# Nanobody design against a bacterial Mov34/MPN/PAD-1 family protein

The target is a putative Mov34/MPN/PAD-1 family protein from bacteria.

Target sequence: MLTIGRKLIEEIYAHGFAEAPLEACGYLAGRDGVATKYYPMTNVDQSAEHFTLDPQEQFAVVKEARQSGLQILAVAHTHPSSPARPSPEDIRLAYDPNILYVIYSLLEPPTIKAFRIRQGAVSEEEINAGA

Starting nanobody, numbered sequentially along the chain: QWQLVESGGGLVQAGGSLRLSCTASGFTFSTYFMGWYRQTAGNEREWVAFILNTGSTYYADSVEGRFTISRDNAKNTVYLQMNSLKPEDTAVYYCAATESRFLPVYNPEYWGQGTPVTVSS

All structures and binding effects described here are computed, not measured.

## 1. P104→F/V105→Y

In the binder's CDR3 loop, P104 rests on target Q58, and V105 on the target's helical P55, Q58 and F59. This pair of mutations is predicted to help binding, and the candidate becomes the current lead.

F104 covers target T52, P55, Q58 and F59, while Y105 meets F59 and V62. Both hydrogen-bond to target Q58 through their backbones. In the framework, binder Y37 reaches target F59, and binder E44 forms a salt bridge with target R66. The larger rings probably bury more of the helix's nonpolar surface.

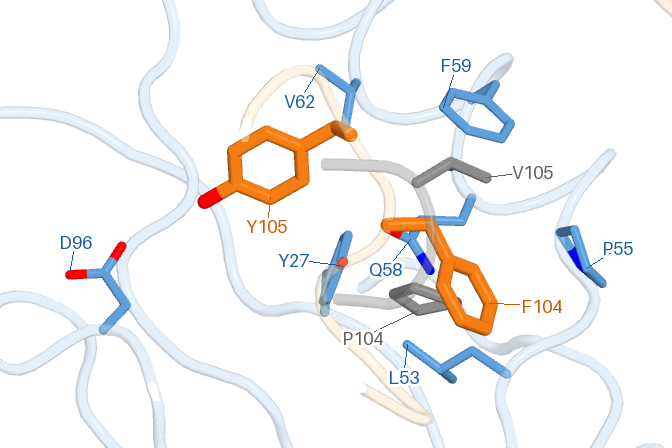
P104→F/V105→Y, with old side chains gray and new ones orange, beside target residues including P55, Q58, F59 and V62 in blue. These views use one predicted model apiece and draw its polar contacts as dashes; the text goes by what most predictions agree on, which may be fewer bonds.

## 2. R101→E/Y106→N

In CDR3, R101 touches target T52 and L93 and pairs backbones with L53, while binder Y106 grazes target R66. The predicted verdict is greatly reduced binding, so the lead stays.

E101 keeps those contacts and adds a hydrogen bond to target H50, but sits near the target's acidic D45 and E89. N106 only brushes target D96. Charge repulsion is a likely cause, though the second mutation may contribute.

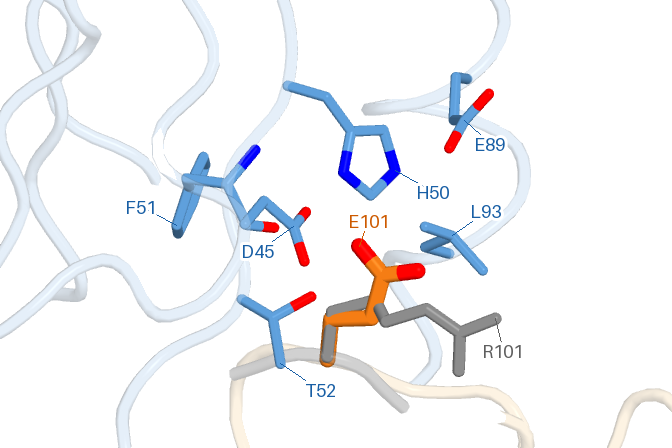
R101→E near target D45, H50, T52, E89 and L93.

## 3. R101→N/F102→I

Binder R101 changes again, together with F102, whose ring lies against target F51, L53, V75, L93 and Y101. The modelled effect on the binder's hold: looser. Neither mutation is kept.

N101 hydrogen-bonds to the backbone of target F51, and I102 retains most of the hydrophobic contacts, but both lose target L93. Reduced coverage of that leucine may outweigh the added hydrogen bonding.

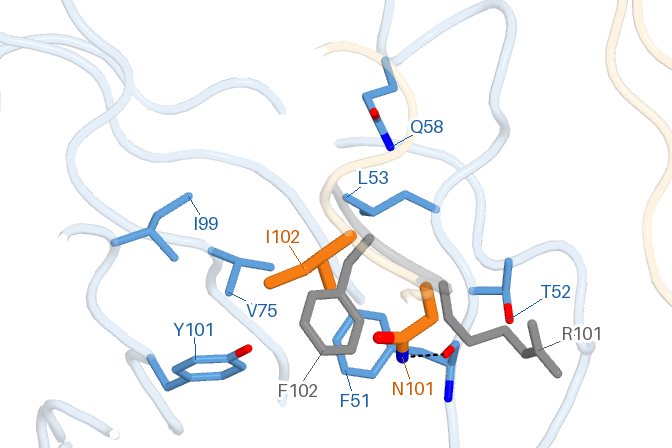
R101→N/F102→I near target F51, T52, L53, V75 and Y101.

## 4. F104→P/Y105→R

These mutations replace the two binder rings covering target P55, Q58, F59 and V62. The computed binding call is much weaker than the current lead, which stands.

P104 only skims the target, R105 finds no stable partner, and binder Y37 loses target F59. Arginine is probably a poor substitute for tyrosine on this nonpolar patch, and proline cannot donate a backbone hydrogen bond.

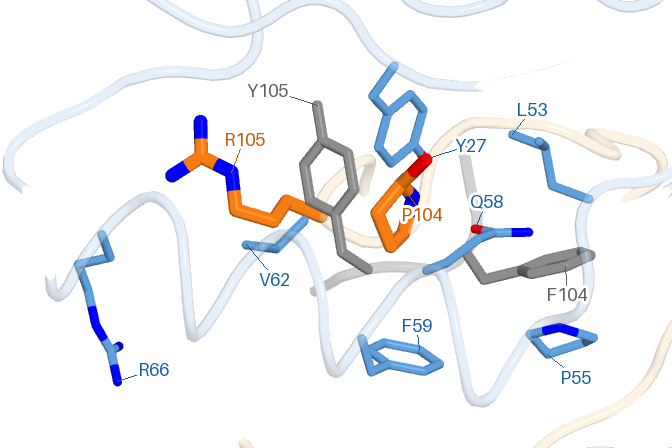
F104→P/Y105→R near target P55, Q58, F59 and V62.

## 5. R101→L/Y105→W

Binder R101 lies on target T52 and L93, and binder Y105 on target F59 and V62. In the prediction, the pair renders the binder far less sticky, and it is dropped.

The candidate cannot be placed reliably on the target, so no contacts explain the loss.

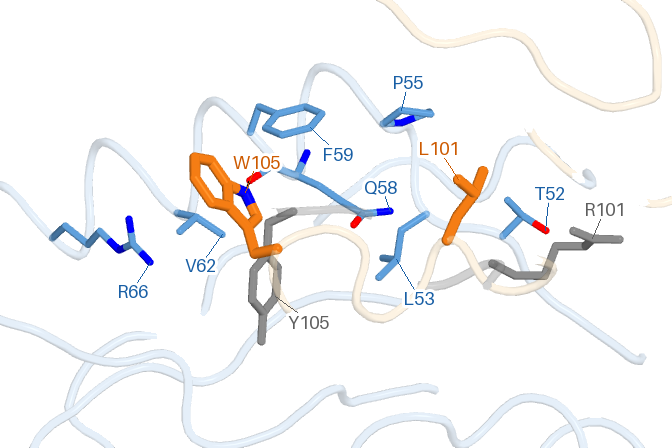
R101→L/Y105→W with target T52, L53, Q58, F59 and V62.

## 6. F33→T/Y58→F

F33 in CDR1 touches target T52, and Y58 in CDR2 lies along target D54, P55 and Q56. When these mutations enter the current lead, predicted binding declines sharply, so neither is retained.

T33 makes no lasting contact, and F58 keeps only target P55. Trimming both side chains probably removes support outside CDR3.

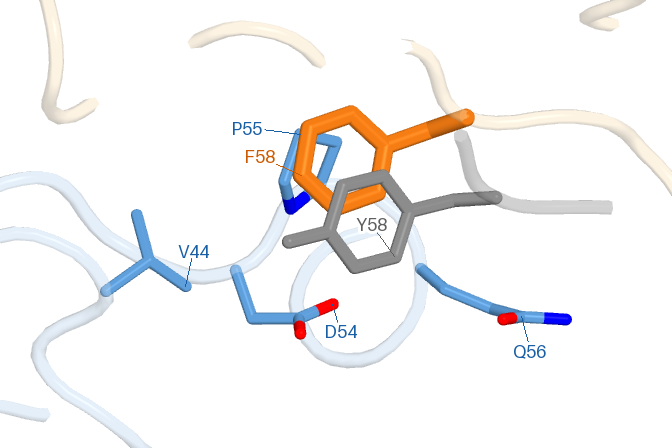
Y58→F near target V44, D54, P55 and Q56.

## 7. F102→Y/F104→N

Consider binder F102, in the hydrophobic cluster around target F51 and V75, and binder F104, spread over target T52, P55, Q58 and F59. Mutating them this way is expected to help binding, and this candidate becomes the current lead.

Y102 keeps target F51 and hydrogen-bonds to D90, while N104 hydrogen-bonds to target Q58. Binder Y105 leaves target V62 for L53 and P55, also bonding to the L53 backbone. Well-placed polar groups seem to compensate for lost packing, and the smaller N104 may give Y105 room to settle.

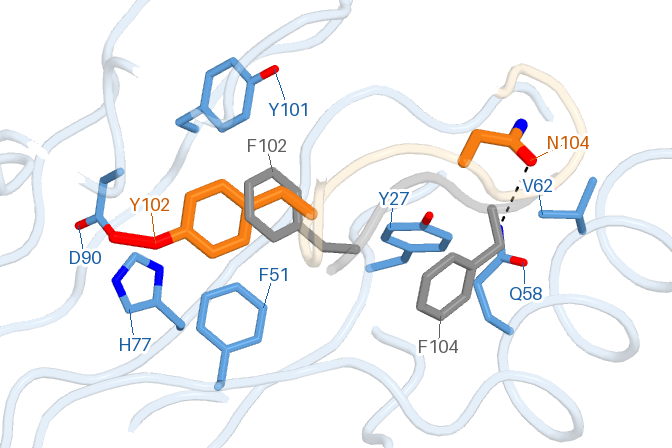
F102→Y/F104→N near target Y27, F51, Q58 and D90.

## 8. S100→W/Y102→V

In CDR3, S100 bonds to the backbone of target L93 and touches Y95, while binder Y102 engages target F51 and D90. The computed verdict is much poorer binding, and the lead is unchanged.

Both replacements make only glancing contacts, and both hydrogen bonds disappear. Tryptophan may be too bulky for the serine's site, and valine cannot reproduce the tyrosine's hydroxyl bond.

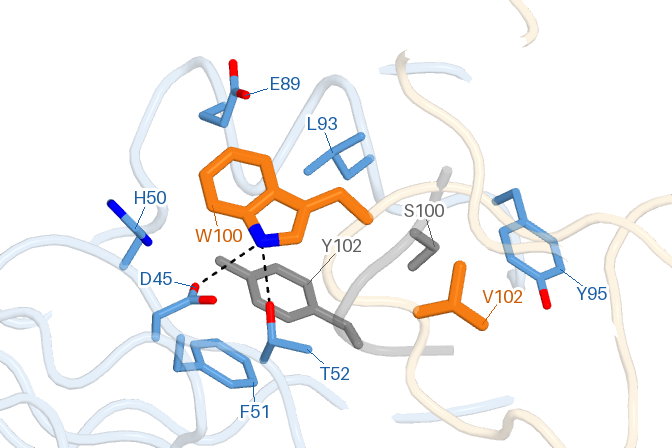
S100→W/Y102→V near target F51, T52, E89, L93 and Y95.

## 9. Y58→T/E99→M

Binder Y58 rests on target P55. E99, in CDR3, forms a salt bridge with target R92 and touches L93. The predicted effect on the binder's grip: far looser. The candidate is set aside.

No dependable pose emerges, so the cause is unclear, although the pair disturbs two separate contact sites.

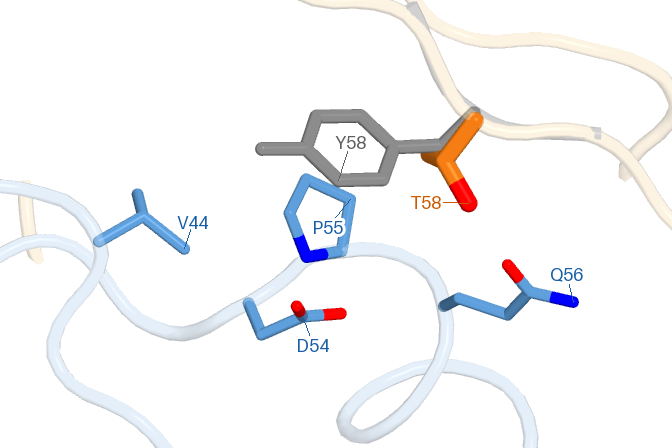
Y58→T laid onto the current lead's pose, near target D54, P55 and Q56.

## 10. L52→I/Y58→P

Both positions are in CDR2: L52 brushes target V44, T52 and P55, and binder Y58 leans on that same P55. Binding is computed to be greatly weakened relative to the current lead, which remains.

There is no trustworthy pose to inspect. Proline might distort the binder's strand, but that is conjecture from general chemistry.

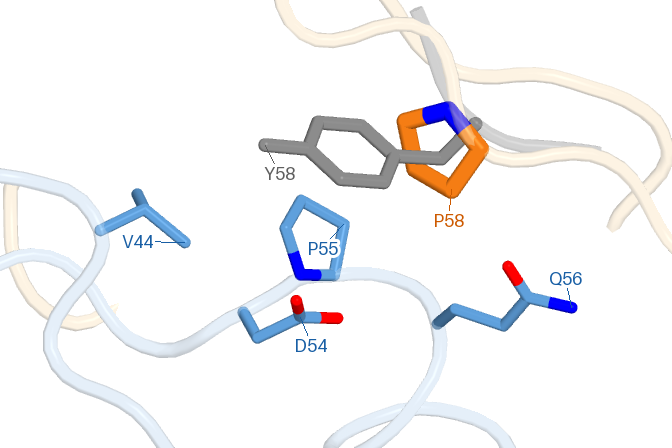
Y58→P placed on the current lead's pose, near target V44, D54, P55 and Q56.

## 11. Y58→M/E99→L

This candidate replaces the binder's ring on target P55 and its charged partner for target R92. The mutations leave the modelled binder much less sticky and are discarded.

The pose shifts: M58 meets target F59, and L99 has no consistent contact. Binder F33 moves from target T52 to P55, and the framework loses Y37's contact with target F59 and E44's with R66. The original residues may help hold the nanobody in register.

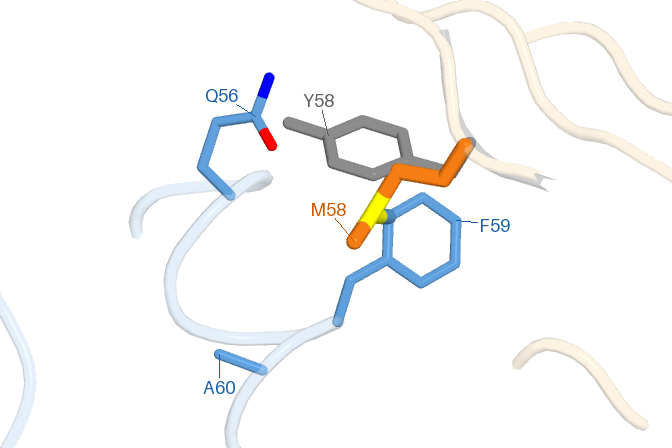
Y58→M near target Q56, F59 and A60, with the old binder laid onto the new pose.

## 12. Y58→P/S100→L

Binder Y58 contacts target P55, and binder S100 sits by target L93 and Y95. When both mutations are introduced, expected binding falls steeply, and the lead stays.

The complex is too uncertain to explain the drop, though leucine necessarily lacks serine's hydrogen-bonding hydroxyl.

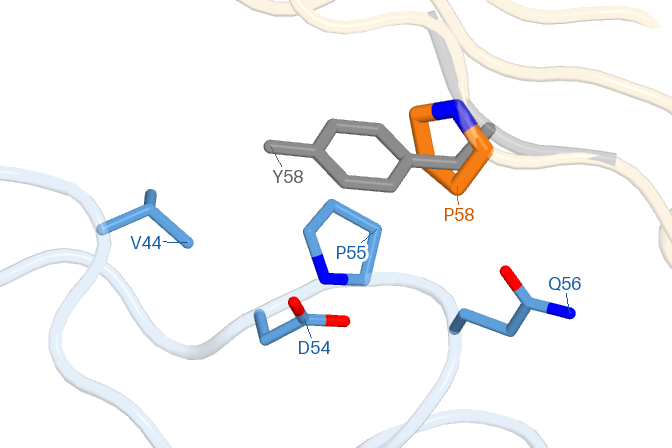
Y58→P overlaid on the current lead's pose, beside target D54, P55 and Q56.

## 13. F50→Y/Y59→F

Let's look at CDR2's F50, which lies against target P55 and F59, and binder Y59, whose backbone bonds to target Q56. The pair is predicted to hurt binding and is not kept.

Binder F59 preserves the backbone bond, but Y50 loses target P55. Its added hydroxyl may suit this nonpolar spot poorly. New contacts elsewhere, to target D54, Q56 and D96, apparently do not compensate.

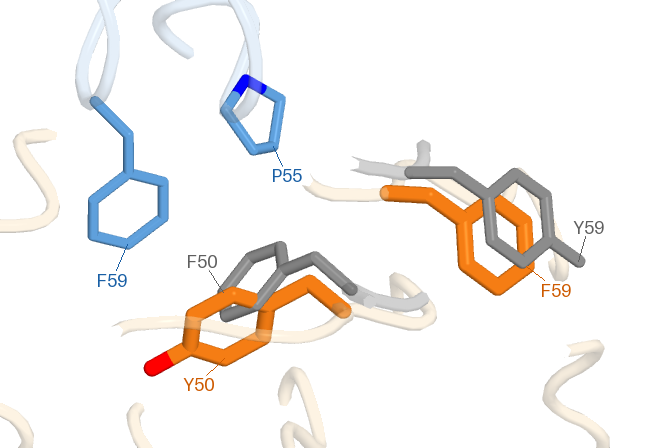
Binder F50→Y/Y59→F near target P55 and F59.

## 14. Y102→N/L103→V

In CDR3, Y102 engages target F51 and D90, and L103 touches target Y95 and D96. The modelled verdict is roughly unchanged binding, so the current lead is retained.

The loop rearranges: N102 moves to target Y95, while V103 settles against target F51, V75 and Y101 and makes backbone bonds to Y27 and Q58. The salt bridges to target R66 and R92 are lost. Gains and losses plausibly cancel, with valine taking over the hydrophobic site.

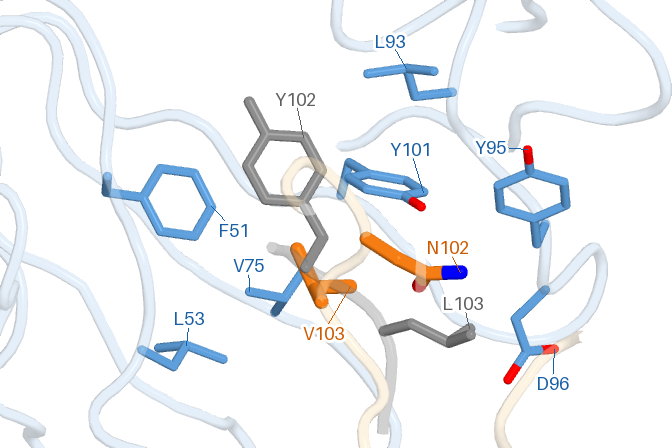
Y102→N/L103→V near target F51, V75, Y95 and Y101.

## 15. E99→L/Y105→N

Binder E99 pairs with target R92, while binder Y105 spans target L53, P55, Q58 and F59. The expected effect on the binder's hold: much looser. The lead stands.

L99 touches target L93 and Y95 but cannot form a salt bridge, and N105 merely grazes target V62 and D96. Losing both the charge pair and the ring's broad contact probably explains the result.

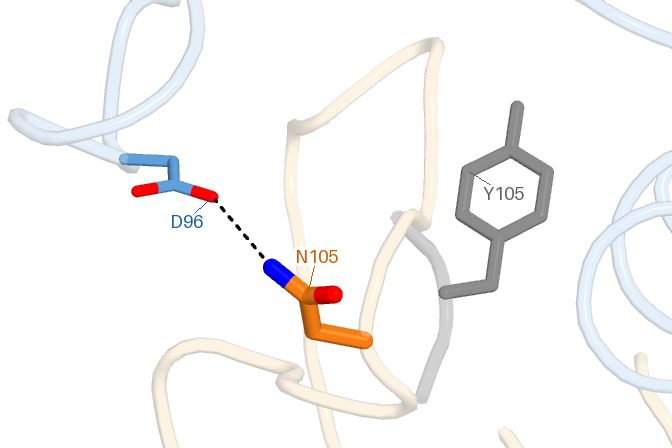
Y105→N near target D96, with the old binder laid onto the new pose.

## 16. E99→V/Y105→V

The same binder residues, facing target R92 and the patch from L53 to F59, now become valines. The predicted binding call is far weaker than the current lead, and both are dropped.

V99 scarcely reaches target L93. V105 touches target F59 and V62 but makes neither of the tyrosine's hydrogen bonds. Short hydrophobic side chains seem inadequate at one or both sites.

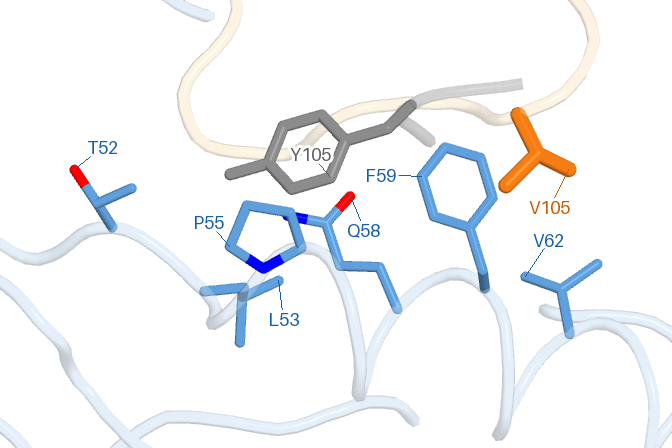
Y105→V near target L53, P55, Q58, F59 and V62.

## 17. E99→D/N104→G

Binder E99 reaches target R92 and L93, and binder N104 bonds to target Q58. Shortening both is predicted to make the binder far less sticky, so the lead is kept.

D99 bonds to target Y95 instead of R92, G104 loses contact, and binder Y105 loses its hydrogen bonds to target L53 and Q58. Reach may matter as well as charge at position 99, and flexible glycine may leave Y105 unsupported.

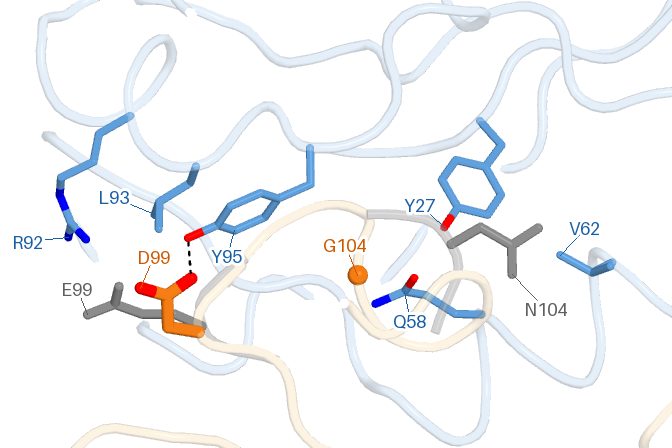
E99→D/N104→G near target Q58, R92, L93 and Y95.

## What this target wants from a binder

The best design is candidate 7, carrying F102→Y/P104→N/V105→Y relative to the start. Its predicted binding is far better than the starting nanobody's, with moderate confidence in the modelled interface.

Final sequence: QWQLVESGGGLVQAGGSLRLSCTASGFTFSTYFMGWYRQTAGNEREWVAFILNTGSTYYADSVEGRFTISRDNAKNTVYLQMNSLKPEDTAVYYCAATESRYLNYYNPEYWGQGTPVTVSS

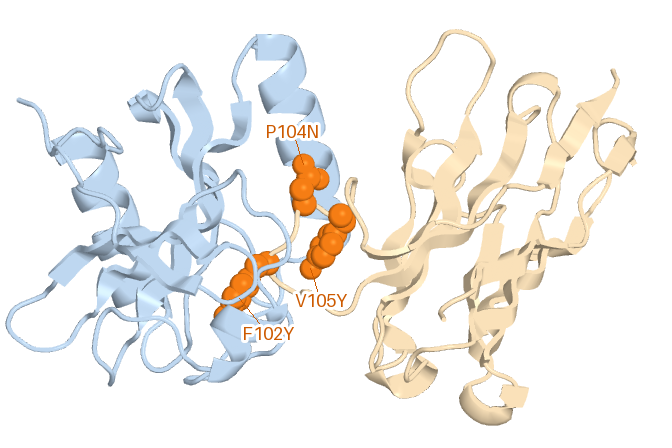
The final complex, with the target pale blue, the binder pale orange and side chains that differ from the start as orange spheres.

Every candidate changes two residues, so preferences at single positions are inferences. The predictions favor an interface centered on CDR3, with tyrosine at 105 combining packing and hydrogen bonds along target L53, P55, Q58 and F59. They favor asparagine at 104 together with tyrosine at 102, bonding to target Q58 and D90 respectively, although asparagine at 102 is tolerated alongside valine at 103.

Nearby, they favor glutamate at 99 to reach target R92, a small serine at 100 beside target L93, and arginine at 101, which in the final design forms salt bridges with target E89 and D90. Outside CDR3, they favor keeping the binder's aromatic F33, Y37, W47, F50 and Y58 against target T52, P55, Q56 and F59.

The predictions argue against negative charge at binder position 101, bulk at 100, glycine at 104, and replacing binder Y58, E99 or Y105, even with similar residues.